Q: How does a nanobody grip a site where charged glutamates and arginines sit among greasy valines on exposed strands? The target is the bacterial protein HicA: MNNKHRKALATVFTDPVSGTVEWTAIEKLLIAADAEVVEGNGSRVRFVKDDEVETFHRPHPAKEAKRYQVRAARAFLERIGVRP

The starting nanobody is: EVQLVESGGGLVQPGGSLTLSCAASGFDFSDLAVAWYRQAPGKKRELVAGIAYDGGTYYMDSVKGRFTISRDNAKNSVYLQMNSLRAEDTAVYYCATLFERLTTNRFSAAAFDLWGQGTLVTVSS

Co-folded model of the target and the binder:
Amino acid sequence: MNNKHRKALATVFTDPVSGTVEWTAIEKLLIAADAEVVEGNGSRVRFVKDDEVETFHRPHPAKEAKRYQVRAARAFLERIGVRP
Amino acid sequence: EVQLVESGGGLVQPGGSLTLSCAASGFDFSDLAVAWYRQAPGKKRELVAGIAYDGGTYYMDSVKGRFTISRDNAKNSVYLQMNSLRAEDTAVYYCATLFERLTTNRFSAAAFDLWGQGTLVTVSS
């Protein structure tokens, strides 16, 4: 993990839930946490680590992740044992 | 009906060789990511080898130089050539694939949608 990943990790774990974190920062963070990326149809994408799976739809046209996606990313990171 | 069928397992002496086959029926296997996994009794299923959409190959450290994964699109099949077999290679071997694209090529077991029934390899003197 580099400094950009650590910043994104801190932001994902911030309360109240961030509405300004970019989706690509979250995606890069999940990859840096060793998640496998599975590309689906359209905007659908799955992240897989150990026995944990989380599915997202990439936001479009906005760059920012929706708050429910930030919550889902945080929960996934917790399930795979990744915390700031 | 889509399925994967493994074959080629059997009993072999240490130092011997076997070729495992993974044949797809009911769909086109070309360019799909494919992994071979194995599971020994009482142990977790582990990744052995993978072949990516782009043809890149991946191996666990203990089989590098001994095992080779390959694809034959004309036969709709993937193979695992196993040379210099050891007792520790004894396991049921499974092939697995998915219909979506892996982009990080970690071949995580939970990413795979379709699994074969398994073929037993026993390495014993």

A: It has to satisfy polar groups while covering nonpolar ones, here with its CDR3 loop. All structures and binding changes that follow are computed predictions, not measurements. Numbering runs sequentially along each chain, not by an antibody scheme.

Q: The first round changes the nanobody's Leu32 to Gln, Ala111 to Thr and Asp113 to Ser. Leu32 has no steady contact, Ala111 grazes the target, and Asp113 forms a salt bridge with target Arg46. Is binding lower or higher?

A: Lower, by prediction, with no reliable pose. Losing the salt bridge may contribute, but the replacements can't be separated.

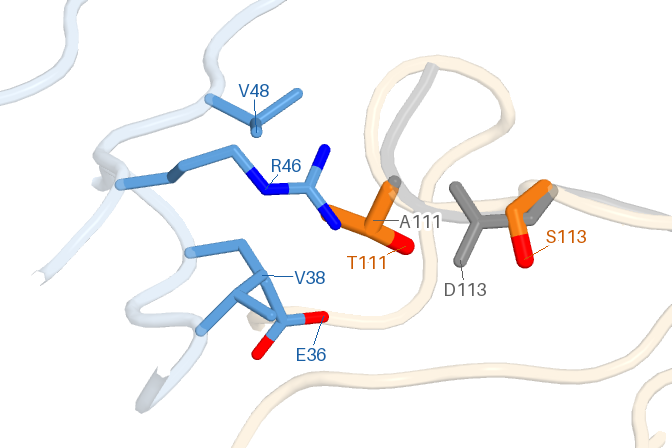
Ala111 to Thr and Asp113 to Ser on the earlier pose, with old side chains gray, new ones orange, and target residues, including Arg46 and Val48, blue. Here and below, any dashes link polar atoms that lie close in one sampled model; the text follows the consensus of the predictions, so the two can differ.

Q: Ser108's backbone hydrogen-bonds to target Glu36. Would you expect Ser108 to His to destabilise the complex?

A: Yes, it is likely destabilised. No trustworthy pose emerges; the ring may fit awkwardly here.

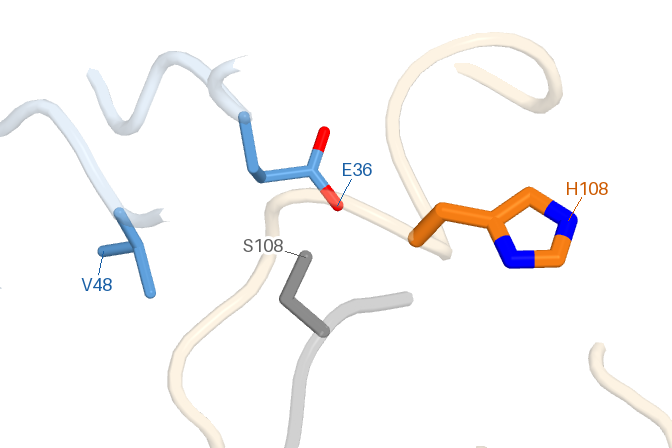
Ser108 to His on the earlier pose, with target Glu36 and Val48.

Q: Arg101 and Thr103 pair backbones with target Glu39 and Val37 respectively, and Leu102 rests against target Glu36. Does Arg101 to Met, with Leu102 to Thr and Thr103 to Lys, improve binding?

A: No, predicted binding worsens. The backbone pairing may be disturbed, though the pose is too uncertain to tell.

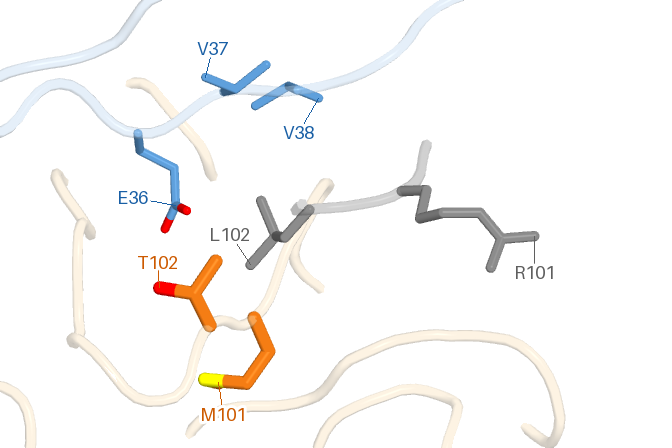
Arg101 to Met and Leu102 to Thr on the earlier pose, with target Glu36, Val37 and Val38.

Q: Thr104 touches target Val37 and hydrogen-bonds to its backbone and to target Glu36. How would you rate Thr104 to Tyr?

A: Beneficial, most likely, and this becomes the working design. Tyrosine gives up those bonds but lies against target Ile31 and Val37. The added nonpolar cover may outweigh the loss, although neighbouring contacts shift too.

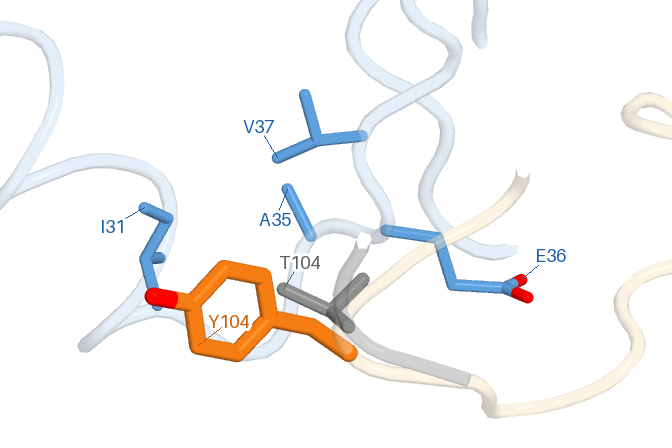
Thr104 to Tyr, with target Ile31, Glu36 and Val37.

Q: Tyr104 now covers that pair, Thr103 keeps its backbone pairing, and Ser108 bonds to target Glu36. Tighter or looser after Thr103 to Ile, Tyr104 to Thr and Ser108 to Asn?

A: Tighter, in the model, and all three carry forward. Ile103 contacts target Val37 and Glu39, Asn108 reaches target Val48, and Thr104 recovers its hydrogen bonds while touching target Ile31. Combining packing with polar bonds plausibly helps, but no single replacement can take the credit.

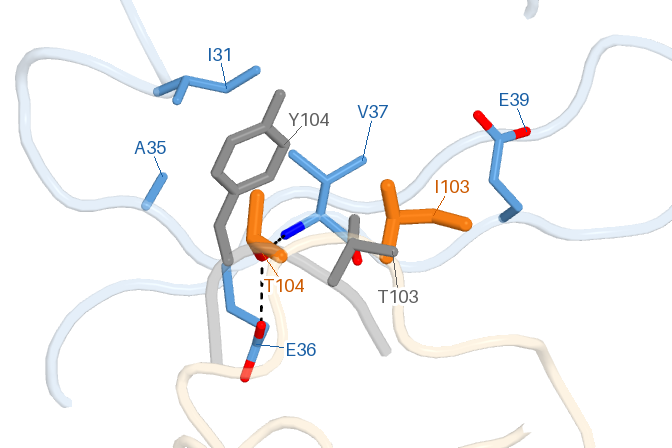
Tyr104 to Thr and Thr103 to Ile, with target Ile31, Glu36, Val37 and Glu39.

Q: With Thr104 making those bonds again, is Thr104 to Phe a tighter or looser binder than the working design?

A: Far looser, by prediction, with no dependable pose. Phenylalanine lacks the hydroxyl that threonine and tyrosine share. Its neighbours have also changed since the tyrosine round, so size alone is a doubtful explanation.

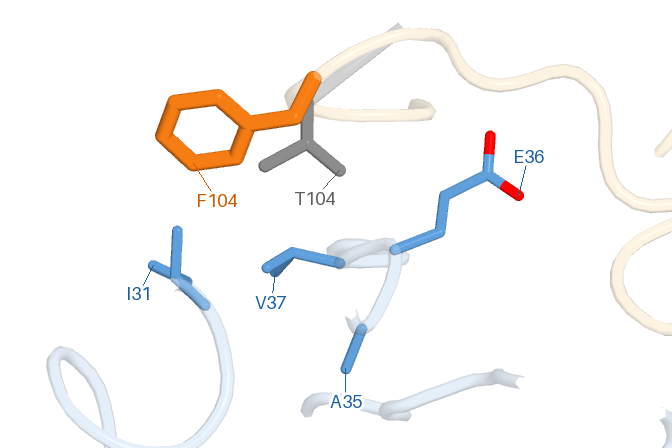
Thr104 to Phe, with target Ile31, Glu36 and Val37.

Q: Leu98 contacts target Val38, Ile103 covers target Val37 and Glu39, and Ala110 brushes the surface around target Val48. Is binding lower or higher after Leu98 to Val, Ile103 to Val and Ala110 to Gly?

A: Computed binding is lower. Val103 keeps the same partners, but Val98 only grazes target Val38, and the nanobody's Glu100 loses its contact there. Thinner packing is a plausible cause.

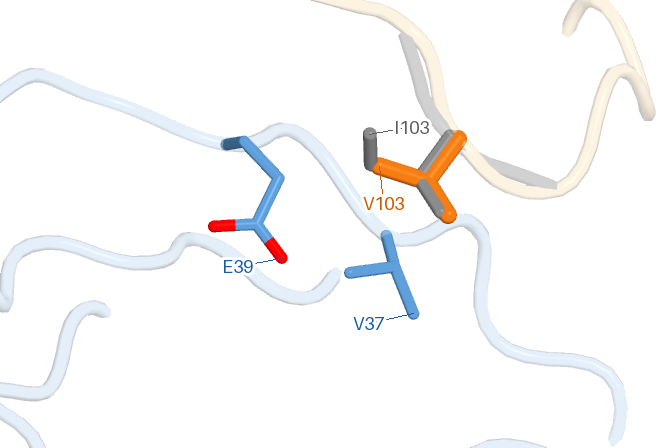
Ile103 to Val, with target Val37 and Glu39.

Q: Would Thr104 to Ser destabilise the complex, where threonine meets target Ile31, Glu36 and Val37?

A: Yes, the predicted loss is large. Serine keeps the hydrogen bonds but misses Ile31, suggesting that threonine's methyl group supplies packing or steadies the loop.

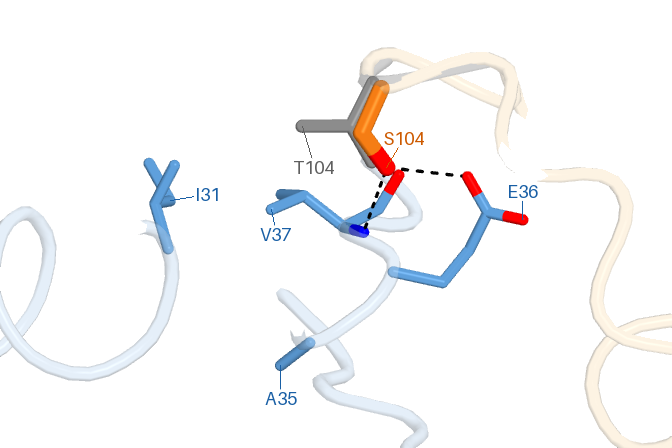
Thr104 to Ser, with target Ile31, Glu36 and Val37.

Q: Ile103 and Thr104 both lean on target Val37, and Asn108 on target Val48. Does combining Ile103 to Val, Thr104 to Ser and Asn108 to Ser improve binding?

A: No, modelled binding is much worse. Their hydrogen bonds persist, but Ser104 misses target Ile31 and Ser108 misses Val48. The nanobody's Arg106 also loses a bond to Ile31's backbone. The surviving bonds seem insufficient without the packing.

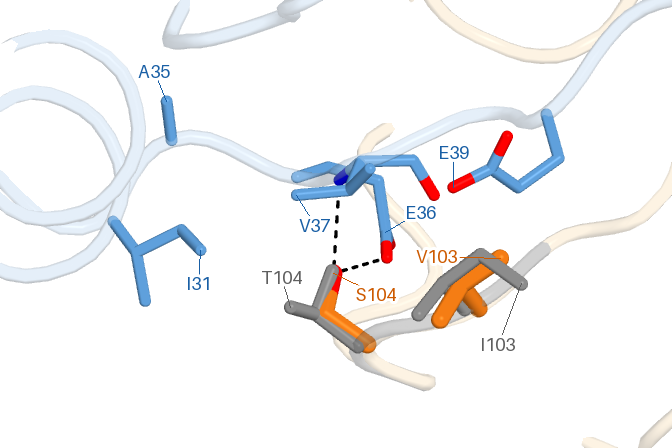
Thr104 to Ser and Ile103 to Val, with target Ile31, Val37 and Glu39.

Q: How do you rate Ile103 to Phe, Phe107 to Leu and Ala110 to Leu? Ile103 pairs with target Val37, Phe107's backbone bonds to target Glu36, and Ala110 makes only glancing contact.

A: Very harmful, most likely. No convincing pose results, so crowding from the larger side chains at 103 and 110 is only a guess.

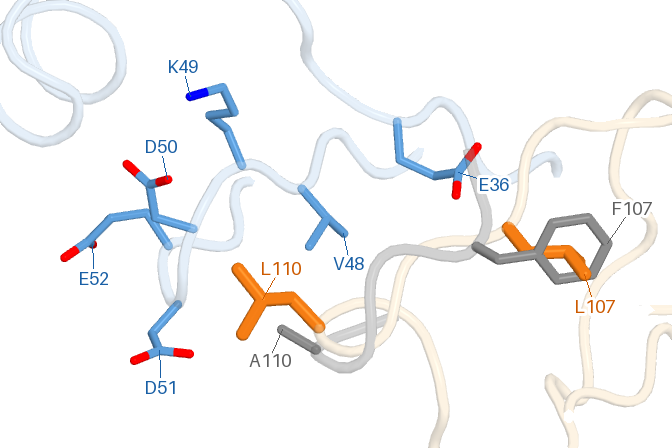
Ala110 to Leu and Phe107 to Leu on the earlier pose, with target Glu36, Val48 and Asp50.

Q: Tighter or looser after Ile103 to Asn alone, where isoleucine lies across target Val37 and Glu39?

A: Much looser, the model says, and the pose is unresolved. Asparagine is similar in size but polar, so it probably covers that surface poorly.

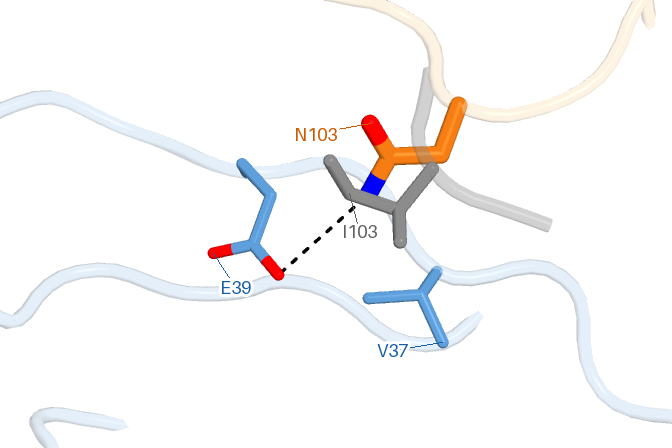
Ile103 to Asn, with target Val37 and Glu39.

Q: Phe107 meets target Glu36 only through its own backbone. Is Phe107 to Arg tighter or looser than the working design?

A: It is predicted to be far looser, without a reliable pose. The contacts don't explain this; perhaps the ring supports the loop's shape.

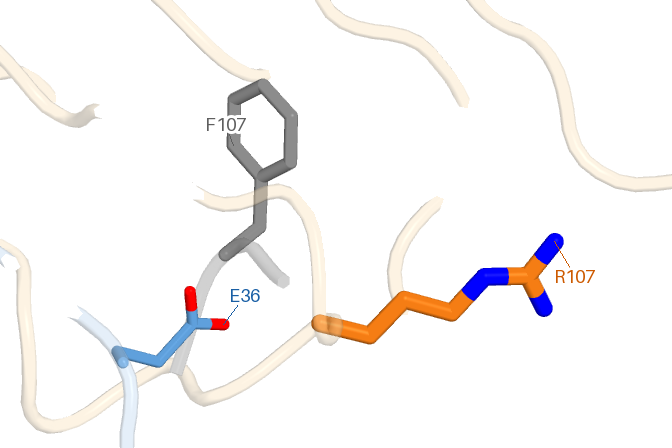
Phe107 to Arg, with target Glu36.

Q: Arg101 pairs backbone to backbone with target Glu39. Is binding lower or higher after Arg101 to Leu?

A: Much lower, as computed, with no settled pose. Leucine has the same backbone groups, so arginine may contribute through loop shape or its charge near an acidic strand.

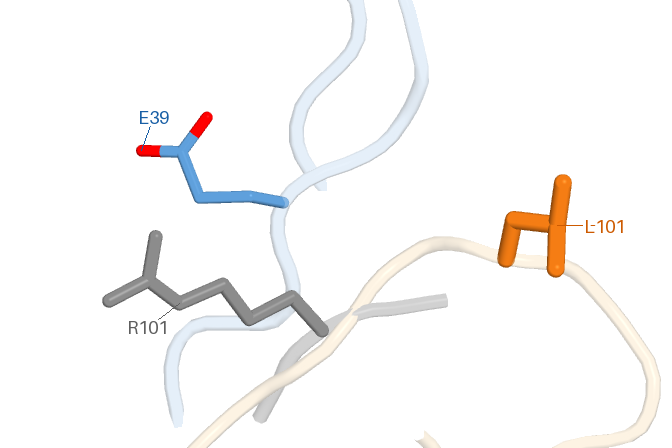
Arg101 to Leu on the earlier pose, with target Glu39.

Q: Asn108 touches target Val48, and its backbone bonds to target Glu36. Would Asn108 to Arg destabilise the complex?

A: Yes, that is the prediction. Arginine gains a salt bridge with target Asp34 and contact with target Lys49, but loses the backbone bond to Glu36. An exposed ion pair may not repay that loss.

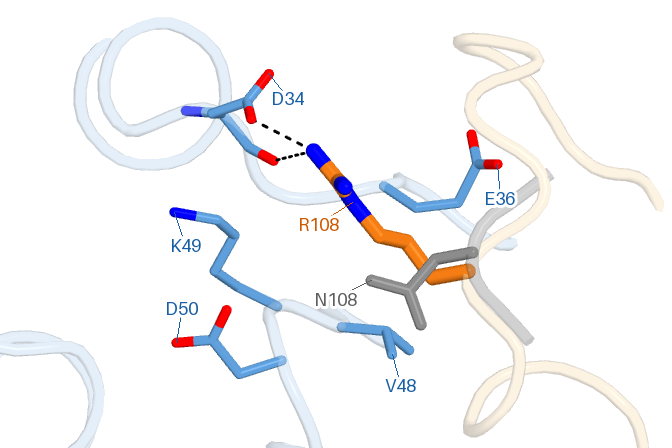
Asn108 to Arg, with target Asp34, Glu36, Val48 and Lys49.

Q: Thr104 reaches target Ile31, while Asn108 and Ala111 touch target Val48. Does Thr104 to Ser, with Asn108 to Thr and Ala111 to Val, improve binding?

A: No, expected binding is worse. All three now press against target Glu36, but Ser104 misses Ile31, and the nanobody's Arg106 loses bonds to the backbone of target Ile31 and Ala35. The drop is smaller than with serine alone, so the other replacements may partly compensate.

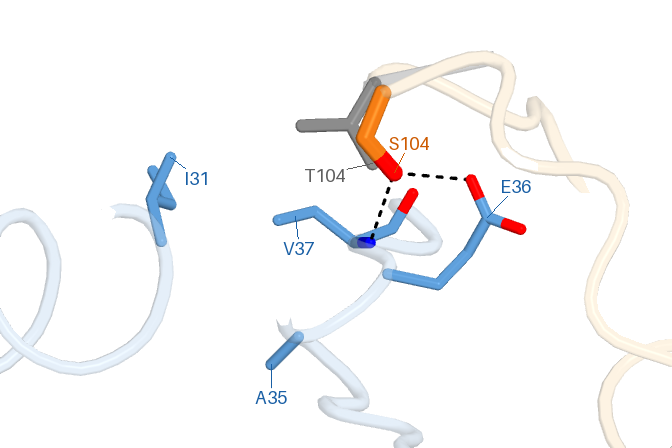
Thr104 to Ser, with target Ile31, Ala35, Glu36 and Val37.

Q: Leu32, in CDR1, has no lasting contact with the target. How would you rate Leu32 to Arg?

A: Beneficial, most likely, and it joins the working design. Arginine makes no steady contact either, so contacts don't account for the gain. Longer-range electrostatics or an effect on loop shape are possibilities.

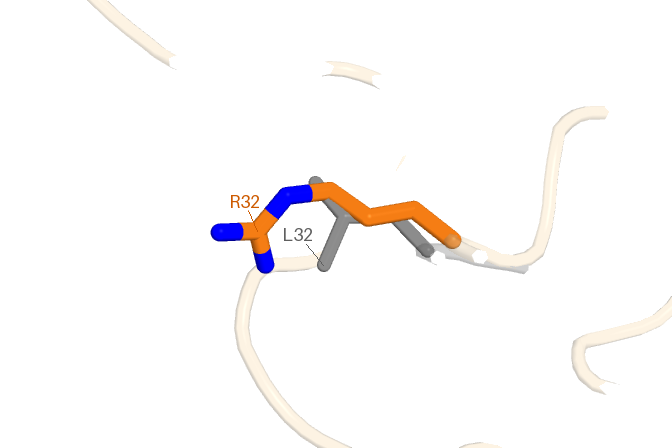
Leu32 to Arg, with no target residue close enough to draw.

Q: Leu102 rests against target Glu36. Tighter or looser after Leu102 to Val?

A: Far looser in the prediction, with no credible pose. Valine is shorter and branches nearer the backbone, so it may fall short of Glu36 or distort the loop.

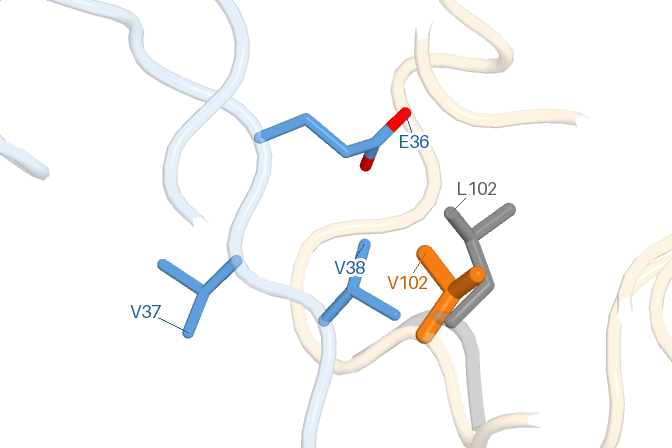
Leu102 to Val, with target Glu36, Val37 and Val38.

Q: Glu100 forms salt bridges with target Arg44 and Arg46, Arg106 forms one with target Asp34, and Ala111 contacts target Arg46 and Val48. Against the working design, is Glu100 to Asn, with Arg106 to Tyr and Ala111 to Val, tighter or looser?

A: Much looser, as modelled, and the pose is uncertain. Removing complementary charges is a likely cause, though no replacement is isolated.

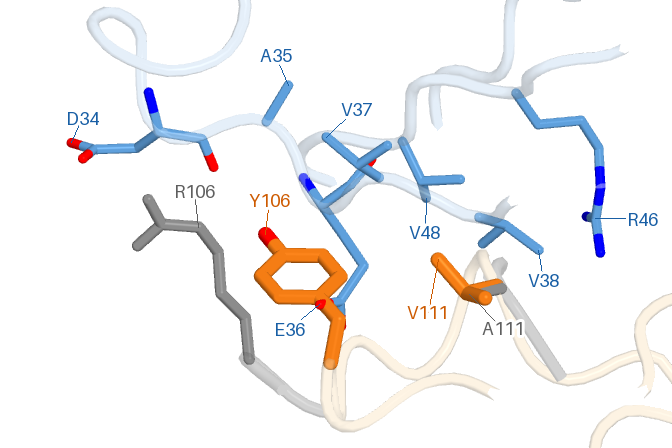
Arg106 to Tyr and Ala111 to Val on the earlier pose, with target Asp34, Glu36, Arg46 and Val48.

Q: Which design ranks best overall?

A: The one carrying Leu32 to Arg, Thr103 to Ile and Ser108 to Asn. It is predicted to bind far better than the start, with moderate confidence in its interface. Its sequence is: EVQLVESGGGLVQPGGSLTLSCAASGFDFSDRAVAWYRQAPGKKRELVAGIAYDGGTYYMDSVKGRFTISRDNAKNSVYLQMNSLRAEDTAVYYCATLFERLITNRFNAAAFDLWGQGTLVTVSS

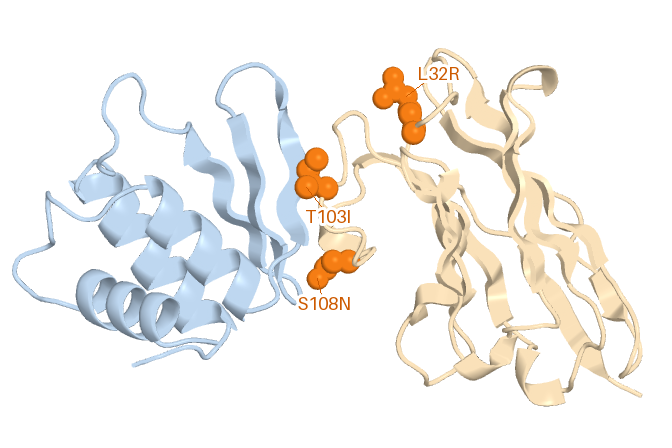
The final complex, with the target pale blue, the nanobody pale orange and side chains that differ from the start as orange spheres.

Q: So what does this target want from a binder?

A: The predictions favor a CDR3 whose backbone pairs with target Glu39 and Val37 at positions 101 and 103, and bonds to target Glu36 from 105 through 108. Around that, they favor leucines at 98 and 102, nonpolar isoleucine at 103, and compact asparagine at 108 beside target Val48. In this setting, threonine at 104 offers both a hydroxyl and packing on Val37, though its contact with target Ile31 is absent from the final model.

The favored design also matches charges, with Glu100 and Asp113 facing target arginines and Arg106 facing target Asp34. It has Arg32, Arg101 and Phe107, whose side chains matter more than their contacts suggest. The predictions discourage trimming the packing side chains, putting asparagine at 103 or serine or phenylalanine at 104, and placing bulky histidine or arginine at 108.